Designing a minibinder for Sinorhizobium fredii y4wH

A phenylalanine on an exposed strand marks the centre of this site on y4wH, an uncharacterized protein from Sinorhizobium fredii. All structures and effects on binding described here are computed rather than measured.

Target sequence: MKHIVATLFGILFATAANAAGDSHVLASFPELERALTTGKPVTVTVDLGMCTPATSDTPSTKTRGGVSIDGYRITSDGTLAFADQHFTIDRDGKPVIQFLRYRIRPDGGAEFTMVVFNVPSYERKGTSRVYKCSIGHGLSFFSSQ

Starting minibinder: MPTLEEIERQLQALGPEGPEKLLAQLKMGLEHFQANPQIGRLKVDAIIWREGEEDNPLVYRAVLDRETGKAEVRKLPHYPF

Structure prediction before any mutation:
């Protein structure tokens, strides 16, 4: 017992240096759903260059970003849905609210939608931008330990 | 209610390049929050687009919280989605 502690201590140092500080990749819908439903903090990263524009009005882009999931819903068909919104200044210097919607199906397919509203009028600015992505391809999910 | 002075203080502590432009954007978001008492929490993203790096802007987020009356300012590593 005492001699094993010294050996485990050496292994734990090496393991702790890698595992204690690293984000854990959630590579499948079951892993993602489990992390969320057990209350783990989850972050999503977005790489629209890996996604496919889903409408003719949706431009191709290489924009990358991310968000923490604050709240979510599992719909009756098993789809994971979450959203985010934030106030920002667009490229023309105008104040806007960006509304972001994520829908992740059990098969790992995903849809990312962005709608922009002018403020304070709340009139929609342009058309919705819609991208088809998937877990591990355009959308990547991470939990911390 | 979060204040502009609190936001400015936190932004300056982060040491950003172009703090006046960033603060002006954060102020617009604070004014929106103040004008809309139904909003309990607002994420305000100040963005500086860098020439030649259109997919990697400088982003600072102020999270404004009506219940706590506080703001939290931090740098984001990427574009806010």
């Amino acid at each position: 017992m005492k001699h094993i502690v010294a050996t485990l201590f050496g292994i734990l140092f090496a393991t702790a240096a890698n595992a204690a500080g690293d984000s854990h990749v959630l590579a499948s819908f079951p892993e993602l759903e489990r992390a969320l439903t057990t209350g783990k903090p989850v972050t999503v990263t977005v790489d629209l260059g890996m996604c496919t524009p889903a409408t003719s009005d949706t431009p191709s882009t290489k924009t990358r970003g991310g968000v923490s999931i604050d709240g979510y819903r599992i719909t009756s068909d098993g789809t994971l849905a979450f959203a985010d919104q934030h106030f920002t200044i667009d490229r023309d210097g105008k104040p806007v609210i960006q509304f972001l919607r994520y829908r992740i199906r059990p098969d790992g397919g995903a849809e990312f939608t962005m709608v922009v509203f002018n403020v304070p009028s709340y009139e929609r600015k342009g058309t919705s931008r819609v991208y088809k992505c998937s877990i591990g391809h355009g959308l990547s999910f991470f939990s911390s330990q | 209610m979060p204040t502009l002075e609190e936001i400015e203080r936190q932004l300056q502590a982060l040491g950003p390049e172009g703090p006046e432009k960033l603060l002006a954007q954060l102020k617009m978001g604070l004014e929106h929050f103040q004008a809309n008492p139904q909003i309990g929490r607002l994420k305000v993203d100040a963005i500086i687009w860098r020439e030649g790096e259109e997919d990697n802007p400088l982003v600072y987020r102020a999270v404004l919280d009506r219940e706590t009356g506080k703001a939290e300012v931090r740098k984001l590593p990427h574009y806010p989605f």

That residue is the target's Phe87. Binder Met28 and His32, on helix 2, and Leu42 and Val44, on strand 1, surround it, while binder Lys43 and Asp45 pair with its backbone. The binder's tail, residues 78 to 81, reaches a hydrophobic patch around target Val46, Leu48 and Phe112. Each trial changes the template, meaning the best design so far.

Trial 1. A first look at M28A+H32F+F81R predicts weaker binding. At the binder's tip, Phe81 fills the hydrophobic patch, whereas Arg81 finds no steady partner, plausibly because a charge suits that surface poorly. On the helix, Ala28 loses target Pro95 and Phe32 loses the hydrogen bond to target Tyr122, so the blame cannot be apportioned.

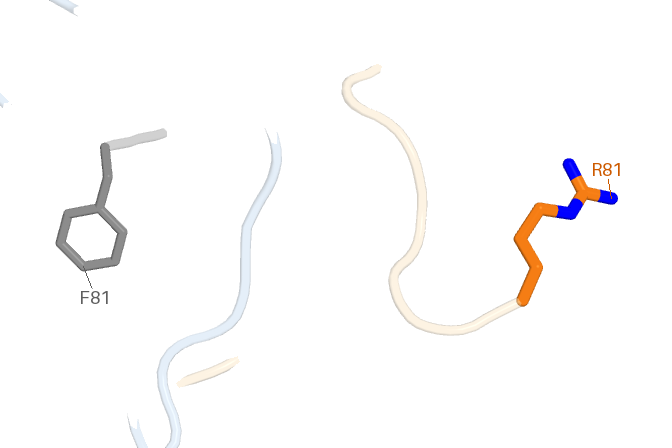
F81R, with the old binder laid onto the new pose and no target residue near enough to draw; close-ups show old side chains gray, new ones orange and target residues blue. Dashes in these pictures mark polar contacts in a single prediction; the description keeps to bonds found in a majority of the models.

Trial 2. With M28W+H32F+D45L+E54Y, the binder is predicted to bind about as before, and the template stays. Binder Trp28 covers the same residues as methionine, and Phe32 trades its hydrogen bond for contact with target Ile97. Binder Leu45 and Tyr54 keep their backbone hydrogen bonds, which need no particular side chain.

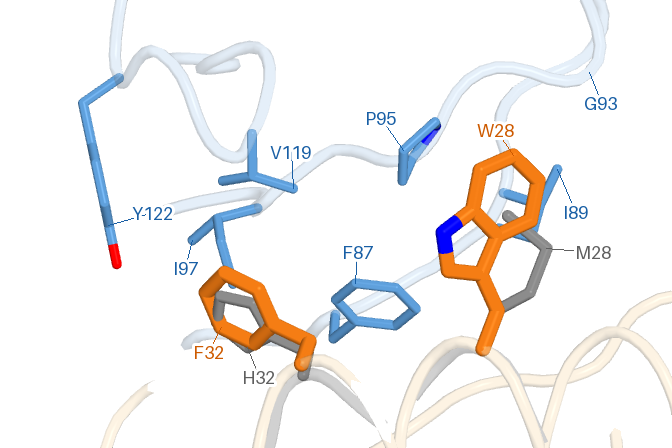
H32F+M28W among target Phe87, Ile89, Pro95, Ile97, Val119 and Tyr122.

Trial 3. The binder with G18N+W49Y+F81L is expected to bind more avidly than the template, and replaces it. Leu81 keeps most of the hydrophobic patch, losing target Leu100 but adding a backbone hydrogen bond to target Tyr102. Binder Arg61, on strand 2, gains a salt bridge to target Asp84. Either gain could matter. In the binder's loops, Tyr49 lies against target Arg91 as tryptophan does, and Asn18 makes no lasting contact.

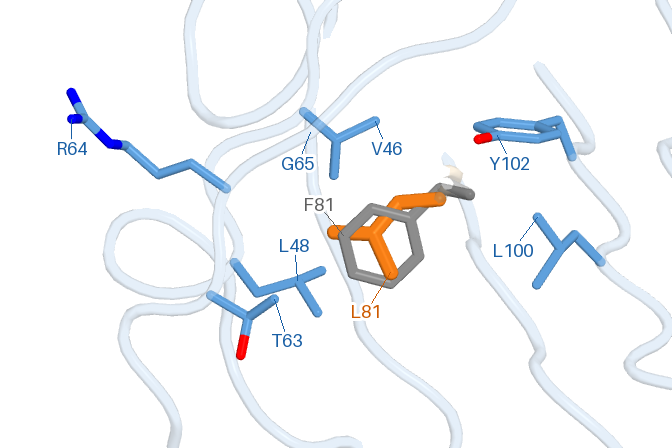
F81L beside target Val46, Leu48, Leu100 and Tyr102.

Trial 4. The A24E+I47V+Y49W+E72T variant shows better predicted binding and becomes the template. The contacts do not explain why. Binder positions 24, on helix 2, and 72, on strand 3, stay off the interface, Val47 only grazes target Thr88 as isoleucine does, and the restored Trp49 still meets target Arg91.

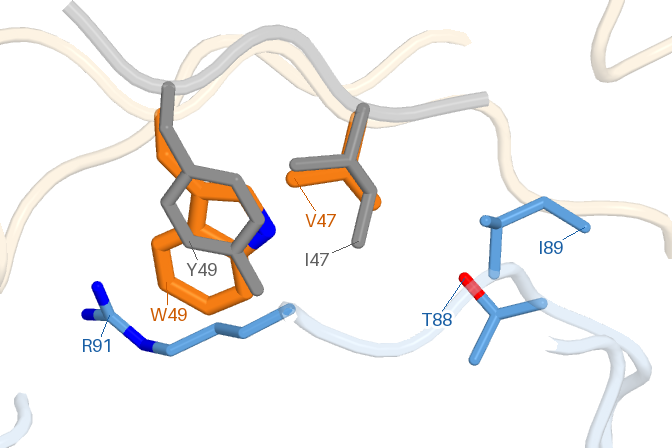
Y49W+I47V near target Thr88, Ile89 and Arg91.

Trial 5. H78N+P80N looks neutral in the prediction and is not kept. In the template's tail, His78 rests on target Gly65 and Gly66, and Pro80 on target His86. The asparagines give up that packing, and the salt bridge from binder Arg61 goes too. New hydrogen bonds, from binder Asn80 and Asp55 to target Thr63 and Thr61 respectively, may compensate.

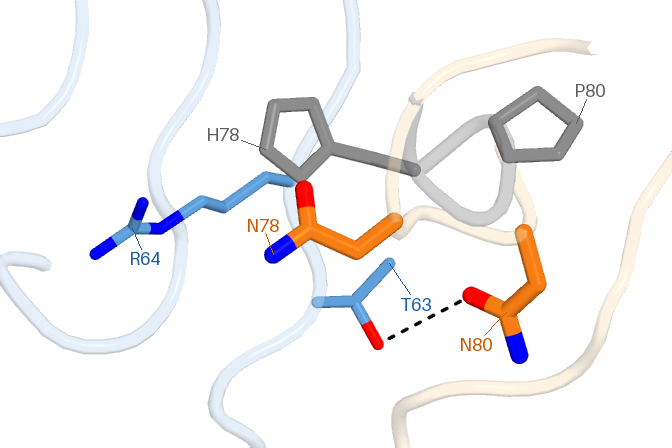
P80N+H78N near target Thr63 and Arg64, with the old binder superposed.

Trial 6. Given V44Q+D55Q+H78T+P80N, the modelled binder engages the target far less readily. Gln44 still touches target Phe87 but brings a polar amide into a hydrophobic cluster, and binder Met28 loses target Phe87 and Ile89. The other three changes exchange loop packing for hydrogen bonds. Since trial 5 tolerates Asn80, the disturbed cluster is a likelier cause, though nothing isolates it.

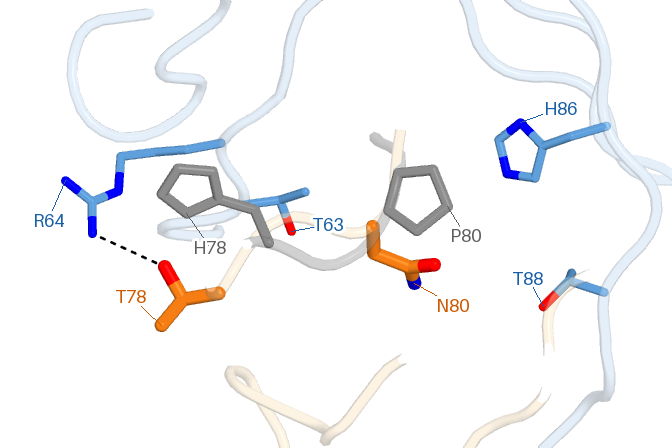
P80N+H78T near target Thr63, Arg64, His86 and Thr88, with the old binder superposed.

Trial 7. The binder with W49Y+E54D+P80R+L81R is predicted to bind less avidly than the template. Binder Asp54 gains a salt bridge to target Arg91, and Arg81 one to target Asp47. However, the tail leaves the hydrophobic patch, the two glycines and His86. Exposed ion pairs compete with water, which may be why they bring no net benefit.

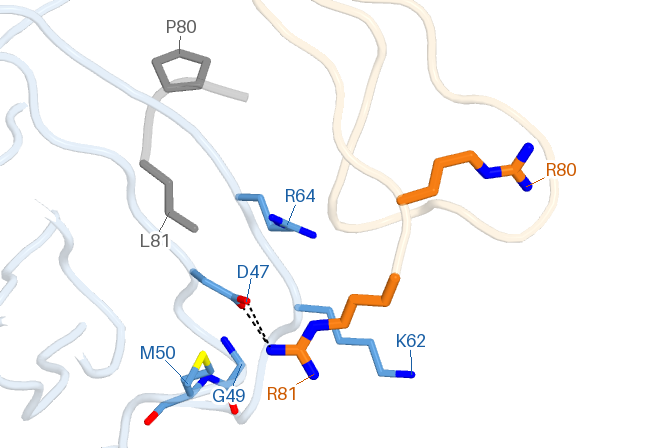
L81R+P80R near target Asp47, Gly49, Lys62 and Arg64, with the old binder superposed.

Trial 8. The G29M+L42I+D45Q+H78L variant shows much poorer computed binding. Where binder Gly29 barely reaches the target, methionine spreads over target Phe87, Thr88 and Ile89, and Gln45 adds hydrogen bonds. Yet binder Met28 loses Phe87 and Ile89, His32 loses target Val119, and Leu78 leaves the glycines. The extra bulk may wedge the helix out of place.

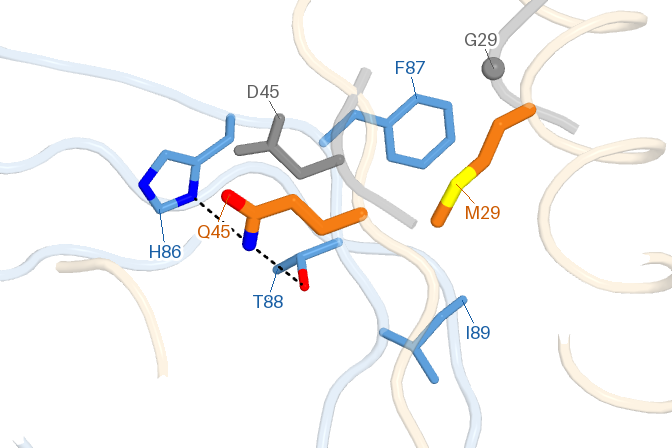
D45Q+G29M along target His86, Phe87, Thr88 and Ile89.

Trial 9. D55H+L81F probably hurts predicted binding. Phe81 sits in the patch, keeping the bond to target Tyr102 and exchanging target Arg64 for Met114. In the binder's loop, His55 hydrogen-bonds to the backbone of target Lys62 but loses Thr63. These small differences offer no clear explanation.

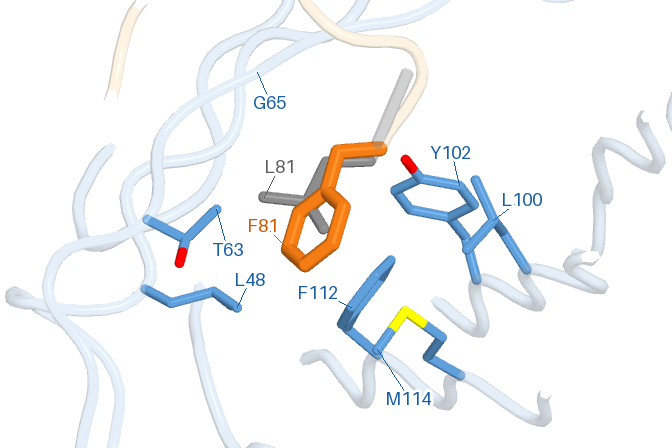
L81F among target Leu48, Tyr102, Phe112 and Met114.

Trial 10. With M28A+W49Y+P80R+L81A, the binder is predicted to bind much as before, so the template stands. This is surprising: Ala28 retains only target Phe87, Ala81 leaves the patch empty, and Arg80 merely brushes target Arg64. A few gains, including a hydrogen bond from binder Asp45 to target His86, hardly account for it. Evidently neither Met28 nor Leu81 is indispensable.

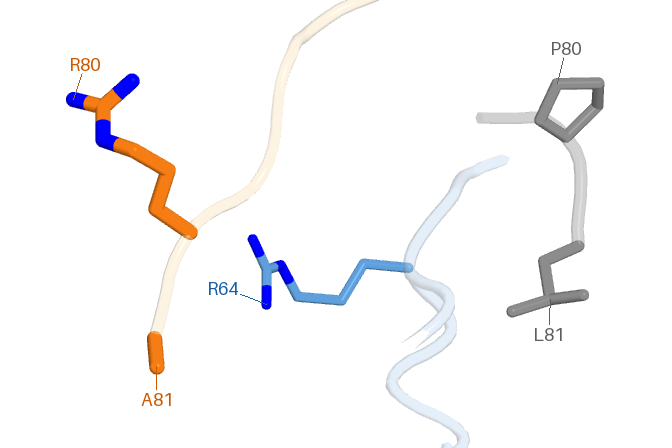
L81A+P80R near target Arg64, with the old binder superposed.

Trial 11. The binder with R61T+L81R is expected to bind far less avidly than the template. Thr61 cannot form the salt bridge to target Asp84, Arg81 abandons the patch, and the whole pose shifts. Binder Lys43 also loses its bridge to target Asp70. Releasing two anchors together may be more than the interface can absorb.

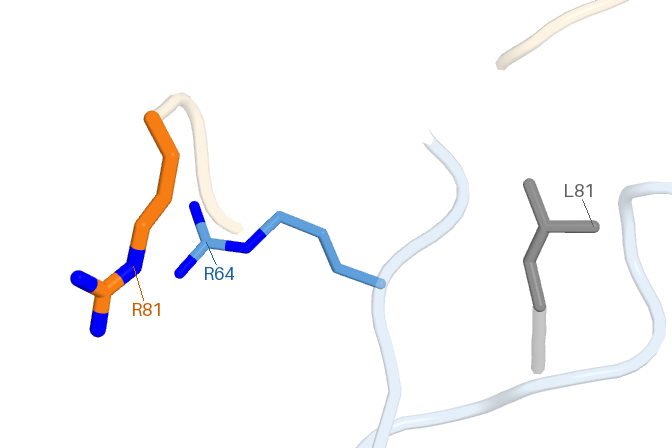
L81R near target Arg64, with the old binder superposed.

Trial 12. The V44F+H78I+P80R variant probably has poorer predicted binding. Phe44 reaches beyond valine's footprint to target Thr88 and Ile89, while binder Met28 loses all three of its partners, again suggesting crowding. In the tail, Arg80 hydrogen-bonds to target His86 and Thr88, but Ile78 no longer lies snugly on the glycines.

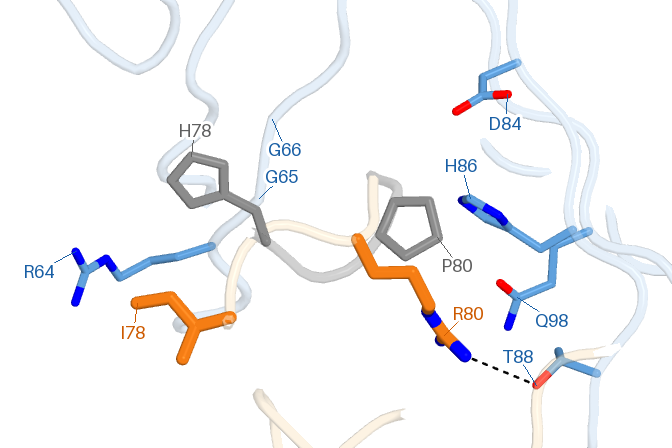
P80R+H78I near target Arg64, Gly65, Gly66, His86 and Thr88.

Trial 13. D45Y+W49Q+Y79N+L81F appears to hurt modelled binding badly. Tyr45 preserves the strand pairing and Phe81 holds part of the patch. But Gln49 scarcely meets target Arg91, and Asn79 loses tyrosine's hydrogen bonds to target Gly66 and Gln98. Binder Lys43 and Arg61 each lose a salt bridge, so the damage may be cumulative.

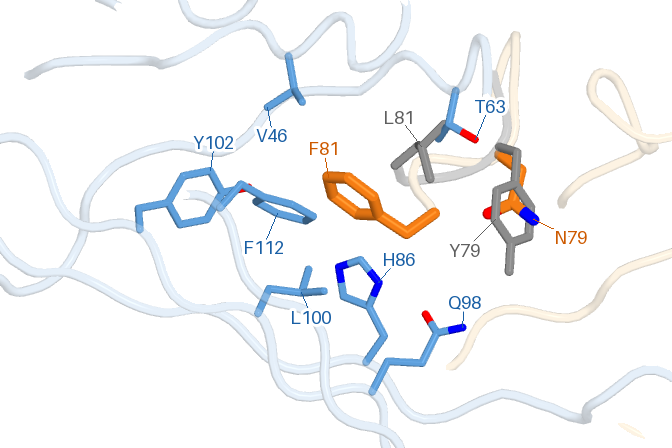
L81F+Y79N near target Val46, Thr63, Gln98, Leu100 and Phe112, with the old binder superposed.

Trial 14. With K21E+G40R, the binder is predicted to bind slightly more readily, and both changes enter the template. Neither position 21, on helix 2, nor position 40, in the loop before strand 1, has a steady target contact before or after, so the interface leaves this small gain unexplained.

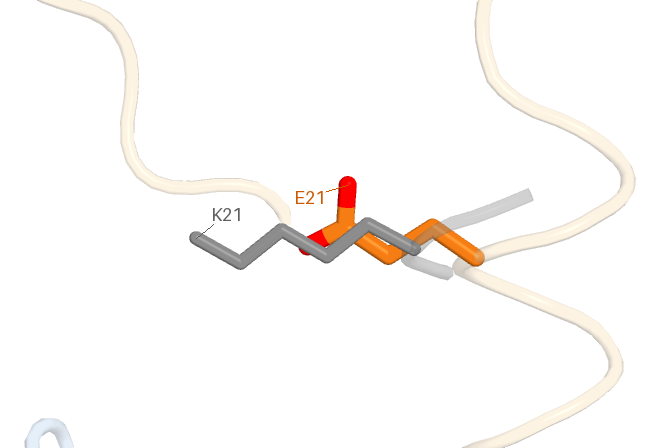
K21E, with no target residue close enough to draw.

Trial 15. The binder with E24K+W49Y+P57E+H78Y is expected to bind far less avidly than the template. Locally, little looks amiss: Glu57, in a binder loop, gains a salt bridge to target Arg91, Tyr49 adds a hydrogen bond to the backbone of target Ile89, and Tyr78 still covers the glycines. Position 78 does lose target Thr45, binder Arg61 loses its bridge, and Lys24 reverses a charge off the interface, but none clearly explains so large a drop.

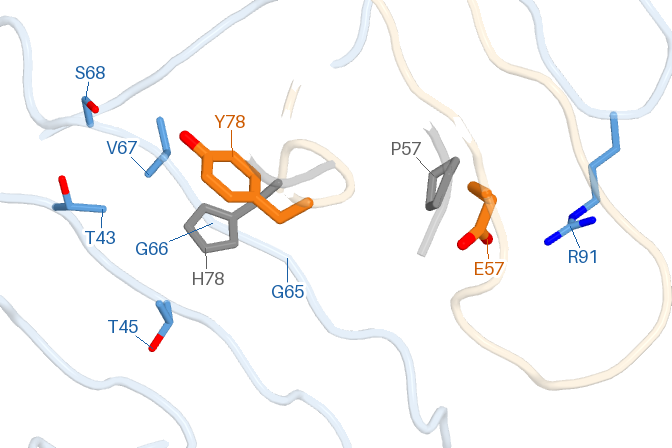
H78Y+P57E near target Thr45, Gly65, Gly66 and Arg91.

The best design comes from trial 14 and is predicted to bind far better than the start, with a confidently modelled interface. It carries G18N+K21E+A24E+G40R+I47V+E72T+F81L, of which only the last makes substantial target contact.

Final sequence: MPTLEEIERQLQALGPENPEELLEQLKMGLEHFQANPQIRRLKVDAVIWREGEEDNPLVYRAVLDRETGKATVRKLPHYPL

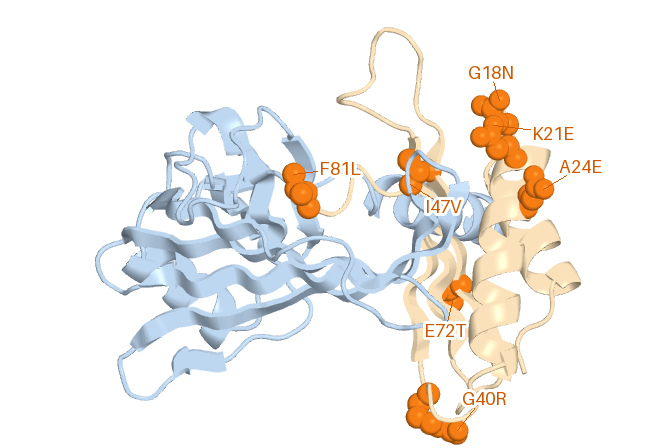
The final complex, with the target pale blue, the binder pale orange and side chains that differ from the start as orange spheres.

The predictions favor a binder that pairs its backbone with target Phe87 through positions 43 and 45, and encloses the ring with Met28, His32, Leu42 and Val44. Compact residues seem to suit binder positions 29 and 44, since every variant enlarging either dislodges Met28 from its contacts and fares worse, or probably so. Positive side chains at binder positions 43 and 61 complement target Asp70 and Asp84, and an aromatic at 49 covers target Arg91.

In the binder's tail, the favored arrangement is His78 over the target's glycines, Tyr79 bonded to target Gly66 and Gln98, Pro80 against target His86, and Leu81 in the hydrophobic patch, although some combinations shed tail contacts without penalty. Arginine at 81 is best avoided, as every variant carrying it loses ground, and extra polar contacts are no assurance of better predicted binding. Because all changes come in groups, these preferences remain inferences.